Q: The target is a THAP-type domain-containing protein from Macrosiphum euphorbiae: MPSNNCAVIGCDTKYTDKHIIRHRFPKDEETCGVWVQKSGNNNLLNKSPLQIFNYYIICEKHFDASCSTPGFKKLIRGSIPTLNLPGYSSGYSLAKKKKSN

The starting binder is an antibody Fv: VH: QVQLVQSGAEVKKPGSSVKVSCKASGGSISRHYTSWVRQAPGQGLEWMGGIVPKYDILNYAQKFQGRVTITADESTSTAYMELSSLRSEDTAVYYCARSPRLRYGREFFDIWGQGTMVTVSS VL: DIQMTQSPSTLSASVGDRVTITCRASQSISNLLAWYQQKPGKAPKLLIYKASTLQSGVPSRFSGSGSGTEFTLTISSLQPDDFATYYCQQEGRIGLTFGGGTKVEIK

The two are predicted to dock like this:
């Protein structure tokens, strides 16, 4: 049974926020690893993708609107969290990511 | 076989900056964790930071936060490390190293560049 | 950060000796530990990952064991090619750290 608490470090989503959409981690090893990295959550470092899928979520506030299909509460396959994440270092260019829009 | 080929040795003055390149020949860096590791003469290995370009993953060791900048150009399969405000204690060999395709909890480096000697002297 | 304490710092041994190097983590890292060999003037070479999995092309005289906080690298019968410095590394995502190294020298 997954936790209602968001795995992203610093997220203020409360377990009582019943209207917020919560997404399970993907089972795919690579994409799961991306979500773990983006979460900044050291508690996930020694868990398998299946353990993380079964017990942890990231709430919708961390995904760009383009990651969701219109009218559905599901993420597009391969979506990764990009919003309201614990610290980025200032050295990485984001310009390449915006070309895909 | 993938090889990591680094730029040549550099001699720098204190207070200046250095930018070292690391080109992945025969492969891509887009989905791999590429790290920078330095080694001062006679000393051990020290991780500085790493990047996974496709996913905008960028991590720095706390010791280097504010002085190191790691970037990548996916079109040329090249990672870069720039270290600013150089001091004599930054004299070291700087390695780039690559992990297998990204997997949580498995940041080990199976491919290493040849190293770039950076000497900081007045 | 997880501190990695490696011992001994220097080890003198003869060809044919069994060599054991230890690495201790400041907190449990499960099996997320790698071992590297480095010769003078060369980049490190991966020997072992996930504490005990031998990297392709590494001779079977090398083995790793341990989990949690205590780990060992063993060379069952030291060969001339094995005189080098060895490093452990915890495989975590953030704050990757290496042990201080163990130099294996000719006795």
């Amino acid at each position: 049974m997954p936790s209602n608490n968001c795995a992203v470090i610093g997220c203020d989503t409360k377990y009582t926020d019943k209207h917020i959409i919560r997404h399970r981690f993907p089972k795919d090893e690579e994409t799961c690893g991306v979500w773990v990295q983006k979460s900044g959550n050291n508690n996930l470092l020694n868990k398998s993708p299946l353990q993380i899928f079964n017990y942890y979520i990231i709430c919708e506030k961390h995904f760009d609107a383009s990651c969701s299909t219109p009218g559905f509460k599901k993420l597009i396959r391969g979506s990764i969290p990009t919003l309201n994440l614990p610290g980025y270092s200032s050295g990485y260019s984001l310009a390449k990511k915006k070309k895909s829009n | 076989q993938v090889q990591l080929v680094q730029s040549g040795a550099e001699v720098k003055k204190p207070g200046s900056s250095v930018k070292v390149s690391c080109k992945a020949s025969g492969g891509s860096i887009s989905r791999h964790y590429t790290s920078w590791v330095r080694q001062a003469p006679g000393q051990g290995l020290e991780w500085m930071g790493g990047i996974v370009p496709k996913y905008d993953i960028l991590n720095y060791a706390q010791k280097f936060q504010g002085r190191v900048t790691i970037t990548a150009d996916e079109s040329t399969s090249t990672a870069y490390m720039e270290l600013s405000s150089l001091r004599s204690e930054d004299t070291a060999v700087y390695y780039c190293a690559r992990s297998p395709r990204l997997r949580y909890g498995r940041e080990f480096f199976d491919i290493w560049g040849q190293g770039t000697m950076v000497t900081v002297s007045s | 950060d997880i501190q990695m304490t490696q011992s001994p710092s220097t080890l003198s041994a003869s060809v044919g000796d069994r060599v054991t190097i230890t690495c201790r983590a400041s907190q449990s890292i499960s099996n997320l530990l790698a071992w590297y060999q480095q010769k003078p003037g060369k980049a490190p070479k991966l020997l072992i990952y996930k504490a005990s999995t031998l990297q392709s092309g590494v001779p079977s005289r090398f083995s790793g064991s341990g989990s949690g906080t205590e780990f060992t690298l063993t060379i069952s019968s030291l060969q001339p090619d094995d005189f080098a410095t060895y490093y452990c590394q915890q495989e975590g995502r953030i704050g990757l750290t290496f042990g201080g190294g163990t130099k294996v020298e000719i006795k």

Where do they meet?

A: Mainly along the target's helical stretch from Glu29 to Lys38, and around Leu45 to Lys47. Binder residues carry HC or LC for heavy or light chain, numbered sequentially along each; unlabelled residues are the target's. All structures and binding effects here are computed, not measured. Each variant is compared with the reference, the best design so far.

Q: What happens to binding with HC Lys54→Val and LC Ser30→Ala?

A: Predicted binding stays about the same. HC position 54 has no steady contact either way. LC Ala30 rests against Asn46, which the serine only grazed, and the pose shifts. Neither replacement is kept.

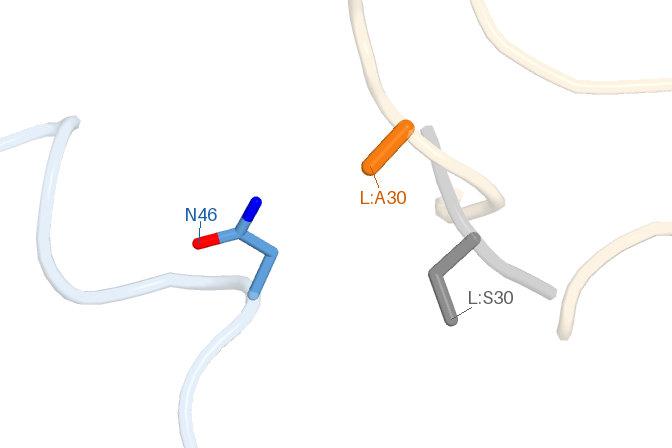
LC Ser30→Ala beside Asn46, with the old side chain gray, the new one orange and target residues blue. Dashes in these pictures mark polar contacts in a single prediction; the text follows the consensus of the predictions, so the two can differ.

Q: Is HC Lys54→Arg worth synthesizing for tighter binding?

A: Probably not; predicted binding looks unchanged. Arginine keeps the positive charge and, like lysine, finds no lasting partner.

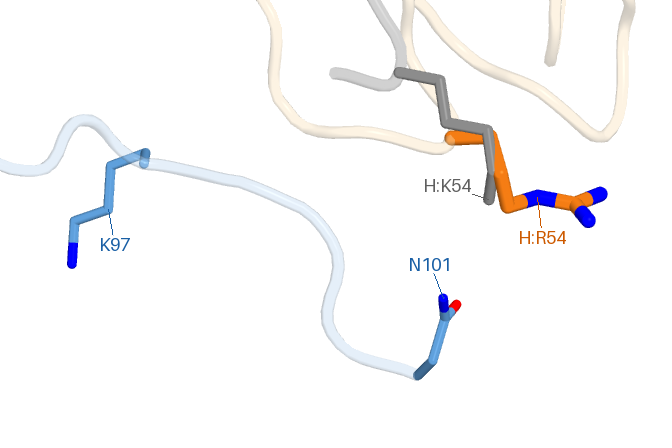
HC Lys54→Arg with Lys97 and Asn101.

Q: Does HC Tyr55→Ile strengthen the hold on the target?

A: No, predicted binding gets far weaker, with no reliable pose. The tyrosine lies against Glu30 and Val34, hydrogen-bonds to Glu30, and bonds through its backbone to Lys38. Isoleucine has neither ring nor hydroxyl, so it probably cannot fill that role.

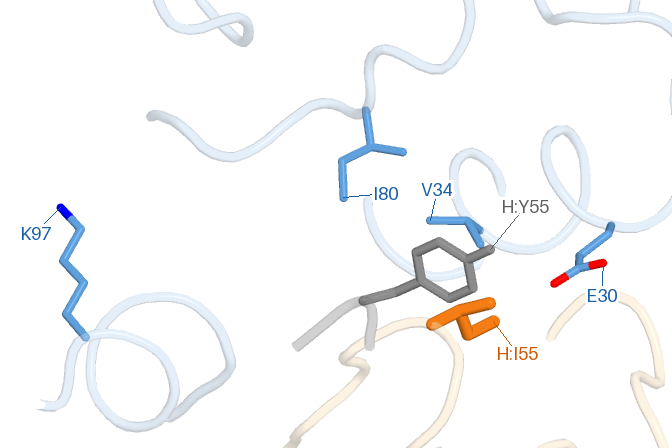
HC Tyr55→Ile with Glu30, Val34, Ile80 and Lys97.

Q: Do HC Leu58→Ile, HC Glu107→Met and LC Ile94→Leu leave binding intact?

A: Yes, and they are predicted to improve it, so this becomes the reference. HC Met107 packs against Leu45, whereas the glutamate only brushed Gln37. LC Leu94, at a previously unengaged position, meets Leu45 and Tyr88 and makes a backbone hydrogen bond to Asn42. HC Ile58 gives up packing on Gly91 and Tyr92, while HC Asn59 gains a hydrogen bond to Gln37. Nonpolar cover for Leu45 plausibly helps, but no single replacement can be credited.

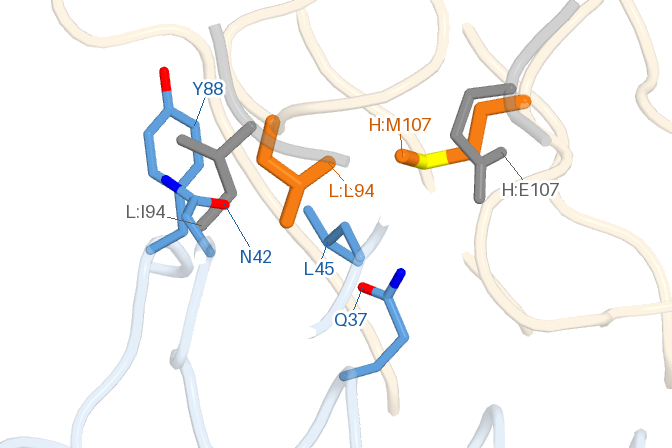
LC Ile94→Leu and HC Glu107→Met with Gln37, Asn42, Leu45 and Tyr88.

Q: Does a variant with HC Tyr55→Asn, HC Gly105→Thr and LC Ser30→Tyr bind better or worse than the reference?

A: Far worse, by prediction, and no dependable pose emerges. The ring against Glu30 and Val34 is gone, and larger side chains arrive where the binder just skimmed Leu45 and Asn46. Losing the tyrosine may suffice, though crowding could contribute.

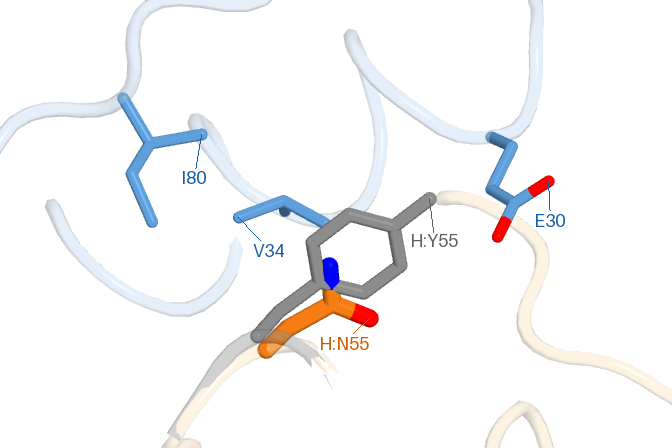
HC Tyr55→Asn with Glu30, Val34 and Ile80.

Q: Weaker or stronger with HC Tyr55→Leu and HC Arg103→Leu?

A: Much weaker in the model, which cannot place the binder confidently. The replacements remove both the tyrosine's hydrogen bond to Glu30 and the arginine's salt bridge to Glu29, and their effects cannot be separated.

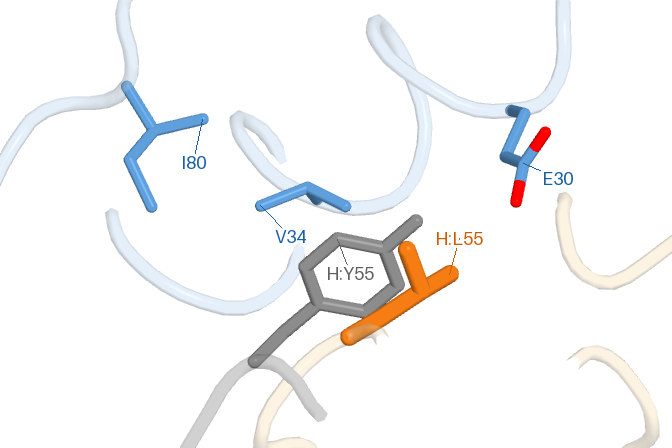
HC Tyr55→Leu with Glu30, Val34 and Ile80.

Q: Suppose HC Tyr33→Phe, HC Tyr55→Phe and LC Leu32→Val go in together. What happens?

A: Predicted binding decreases. HC Phe55 still packs on Glu30 and Val34, but the hydrogen bonds to Glu30 and Lys38 vanish. HC Phe33 loses a faint touch on Gln37, while LC Val32 stays against Asn46. The pose shifts, and LC Leu94 loses its bond to Asn42. A ring without its hydroxyl may do only part of the job.

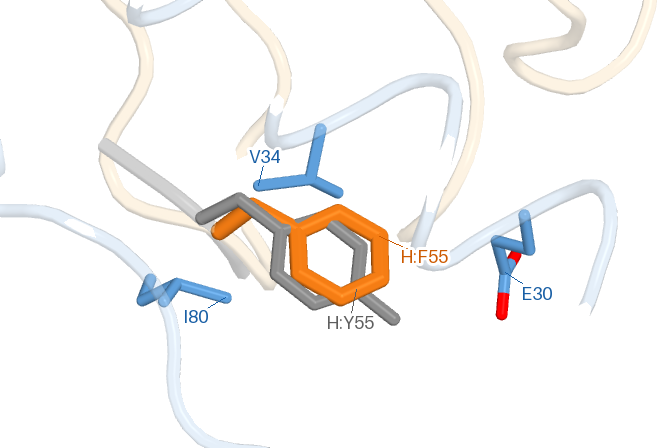
HC Tyr55→Phe with Glu30, Val34 and Ile80.

Q: Is HC Tyr55→Asn with HC Gly105→Asn worth making?

A: No, it is predicted to bind worse. HC Asn55 retains Val34 and the backbone bond to Lys38, but seems too short to reach Glu30. HC Asn105 lies more firmly against Leu45 than glycine did, apparently without compensating.

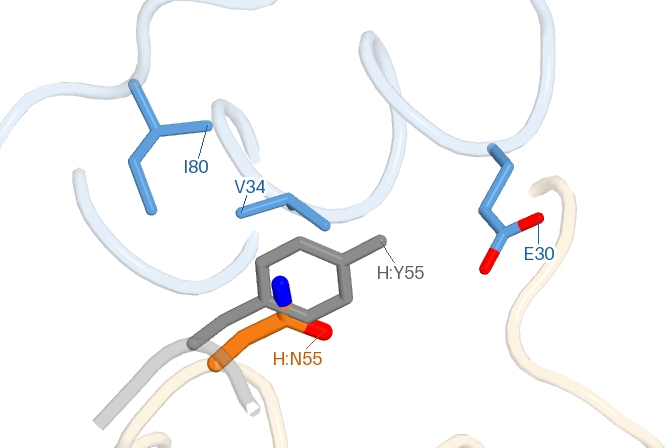
HC Tyr55→Asn with Glu30, Val34 and Ile80.

Q: Do HC Arg31→Tyr and HC Asn59→Glu tighten the grip?

A: No, modelled binding falls sharply and the pose becomes uncertain. The arginine forms a salt bridge with Glu30, which tyrosine cannot. The asparagine hydrogen-bonds to Gln37 and packs on Tyr88; glutamate is longer, charged and unable to donate a hydrogen bond. Either replacement could be responsible.

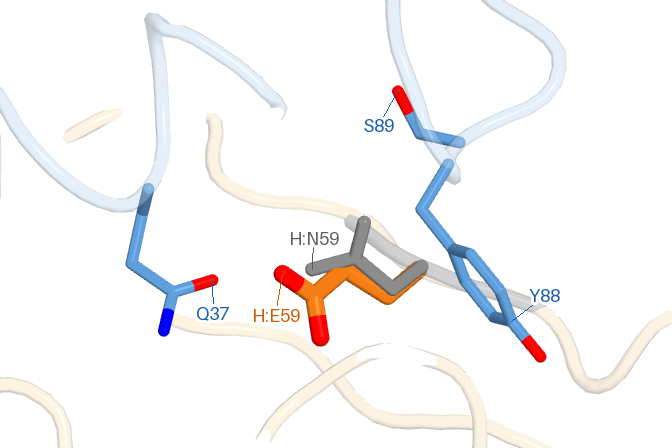
HC Asn59→Glu, laid onto the earlier design's pose, with Gln37, Tyr88 and Ser89.

Q: Does binding survive HC Ile57→Pro and HC Tyr104→Leu intact?

A: No, it is predicted to be badly impaired, with no convincing pose. The isoleucine covers Val34, Gln37 and Lys38, and the tyrosine spans Glu29 and Lys47 to Pro49. Proline may distort its loop and leucine offers less surface, so both patches are probably at risk.

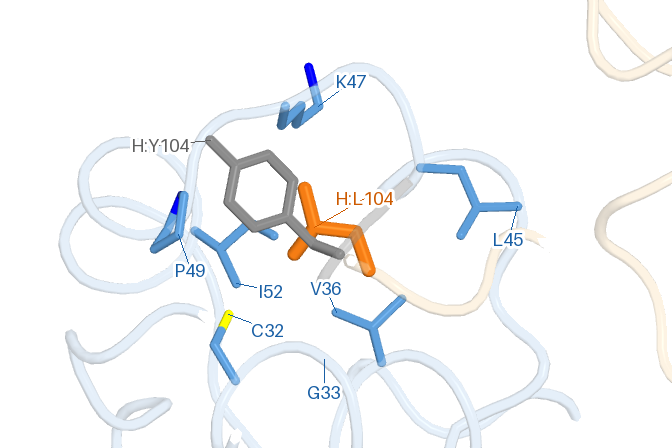
HC Tyr104→Leu with Cys32, Gly33, Val36, Leu45, Lys47, Pro49 and Ile52.

Q: Would HC Tyr55→Phe with HC Ile57→Leu be a better or worse variant to order?

A: Worse; predicted binding drops. HC Phe55 again keeps its packing without the hydrogen bonds. HC Leu57 holds Gln37 and Lys38 but lets go of Val34, and LC Leu94 loses its bond to Asn42. Even conservative replacements seem to loosen the fit on this helix.

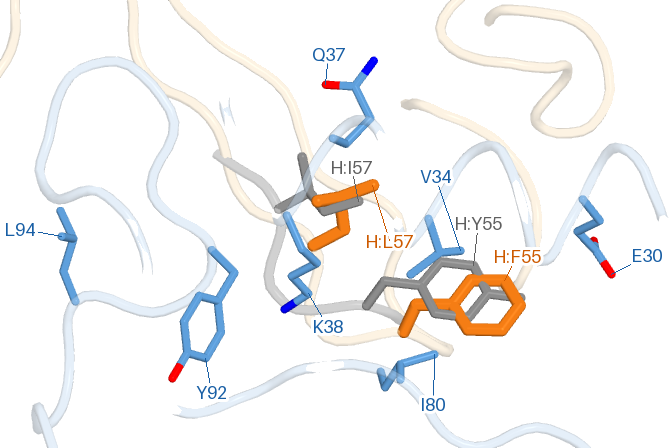
HC Tyr55→Phe and HC Ile57→Leu with Glu30, Val34, Gln37, Lys38, Ile80, Tyr92 and Leu94.

Q: Weaker or stronger with HC Tyr55→Asn, HC Tyr104→Lys and LC Gly92→Glu?

A: Predicted to be far weaker, without a trustworthy pose. Two contacting rings disappear, lysine could bring like charge near Lys47, and glutamate adds bulk where glycine skirts Asn42, Leu45 and Asn46. Any of these might contribute.

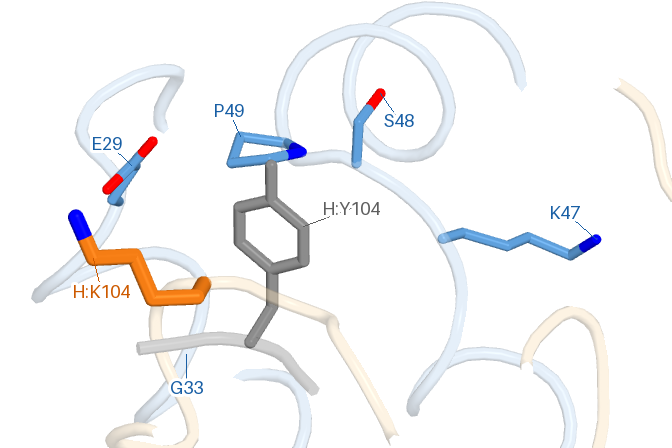
HC Tyr104→Lys with Glu29, Gly33, Lys47, Ser48 and Pro49.

Q: What happens to binding if HC Arg103→Ala is introduced?

A: Predicted binding increases greatly, making this the new reference. Alanine still packs on Glu29 but gives up the salt bridge, and HC Asn59 leaves Tyr88. The contacts do not explain the gain. Perhaps an exposed salt bridge repays too little for immobilizing a long side chain. The earlier leucine here came with a replacement of HC Tyr55, which could have masked any benefit.

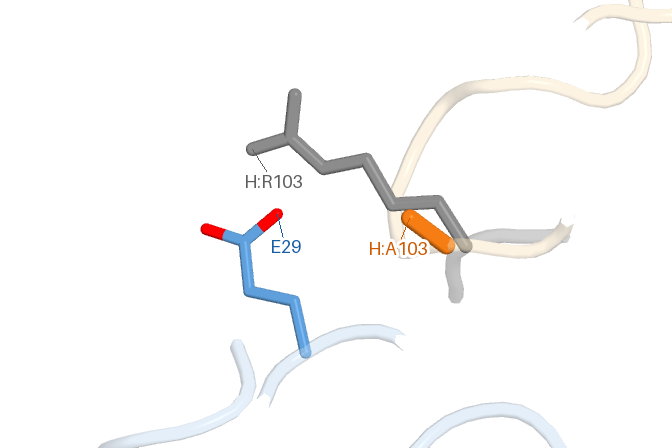
HC Arg103→Ala with Glu29.

Q: Is HC Lys54→Arg with HC Arg106→Asn worth synthesizing?

A: Likely yes; predicted binding improves, and both enter the reference. Neither position contacts the target steadily, before or after. Elsewhere, HC Arg31 adds packing on Glu30 and LC Ser30 hydrogen-bonds to the backbone of Asn46. The effect looks indirect. HC Lys54→Arg alone changed little, which hints at HC Asn106, though that was in a different background.

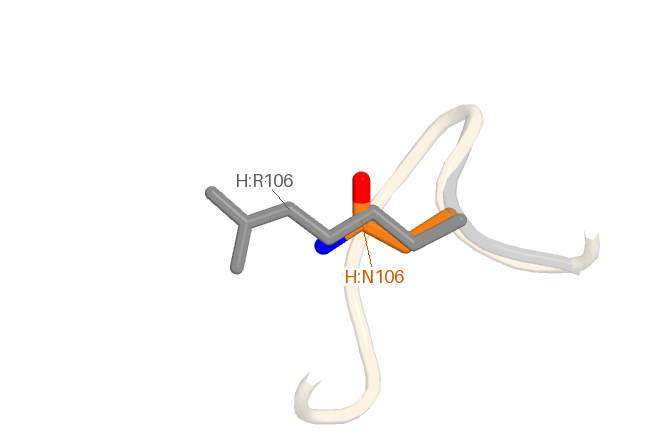
HC Arg106→Asn, with no target residue close enough to be drawn.

Q: Does HC Tyr104→Pro strengthen binding?

A: No, predicted binding weakens. The tyrosine lies along Asn46 to Pro49; proline instead meets Cys32, Gly33, Val36 and Ile52 in a shifted pose. HC Gly105 gains a backbone bond to Leu45, but HC Asn59 and HC Leu102 both lose Gln37. The new contacts apparently cannot make up for the old.

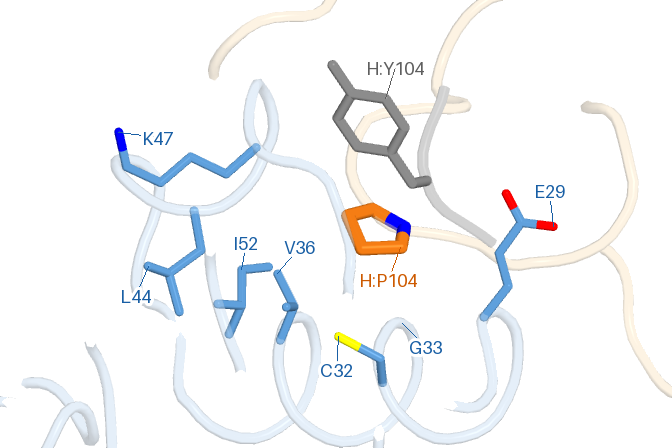
HC Tyr104→Pro with Glu29, Cys32, Gly33, Val36, Leu44, Lys47 and Ile52.

Q: Does LC Gly95→Leu leave binding intact?

A: Yes, predicted binding is essentially untouched. Glycine had no steady contact, and leucine merely grazes Ser90. Around Asn46, LC Ser30 gains hydrogen bonding while HC Tyr104 and LC Leu32 lose packing, perhaps an even trade. The reference stands.

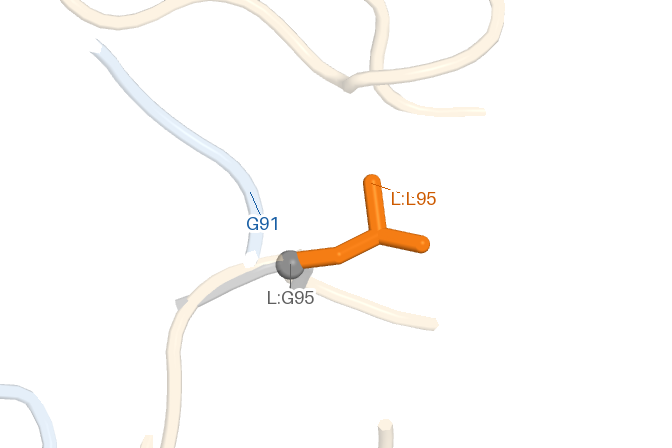
LC Gly95→Leu with Gly91.

Q: Which design is best overall?

A: The one carrying HC Lys54→Arg, Leu58→Ile, Arg103→Ala, Arg106→Asn and Glu107→Met, plus LC Ile94→Leu. It is predicted to bind far better than the start, with a confidently modelled interface: VH: QVQLVQSGAEVKKPGSSVKVSCKASGGSISRHYTSWVRQAPGQGLEWMGGIVPRYDIINYAQKFQGRVTITADESTSTAYMELSSLRSEDTAVYYCARSPRLAYGNMFFDIWGQGTMVTVSS VL: DIQMTQSPSTLSASVGDRVTITCRASQSISNLLAWYQQKPGKAPKLLIYKASTLQSGVPSRFSGSGSGTEFTLTISSLQPDDFATYYCQQEGRLGLTFGGGTKVEIK

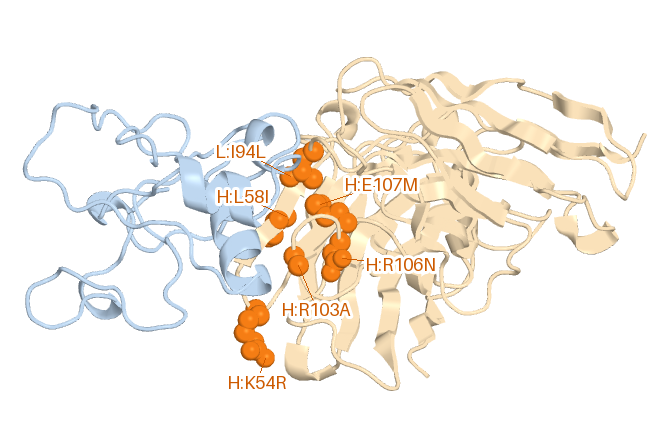
The final complex, with the target pale blue, the binder pale orange and side chains differing from the start as orange spheres.

Q: What does this target want from a binder?

A: The predictions favor tyrosine at HC 55, its ring against Val34 and its hydroxyl available to Glu30. Every variant replacing it fares worse, though only isoleucine appears alone. Around it, they favor positive HC Arg31 at Glu30, nonpolar HC Ile57 and HC Leu102 over Val34, and hydrogen bonds to Gln37 from HC Tyr33 and HC Asn59.

Further along, they favor the broad ring of HC Tyr104 across Asn46 to Pro49, nonpolar LC Leu94 at Leu45, and LC Ser30, LC Leu32 and LC Arg93 meeting the nearby asparagines. Many of these preferences rest on contacts or combined replacements.

In HC's third binding loop, the predictions favor small alanine at 103 and, less certainly, uncharged residues at 106 and 107. They argue against removing the tyrosines at HC 55 and 104, putting proline at the latter, or keeping an arginine merely because it forms a salt bridge.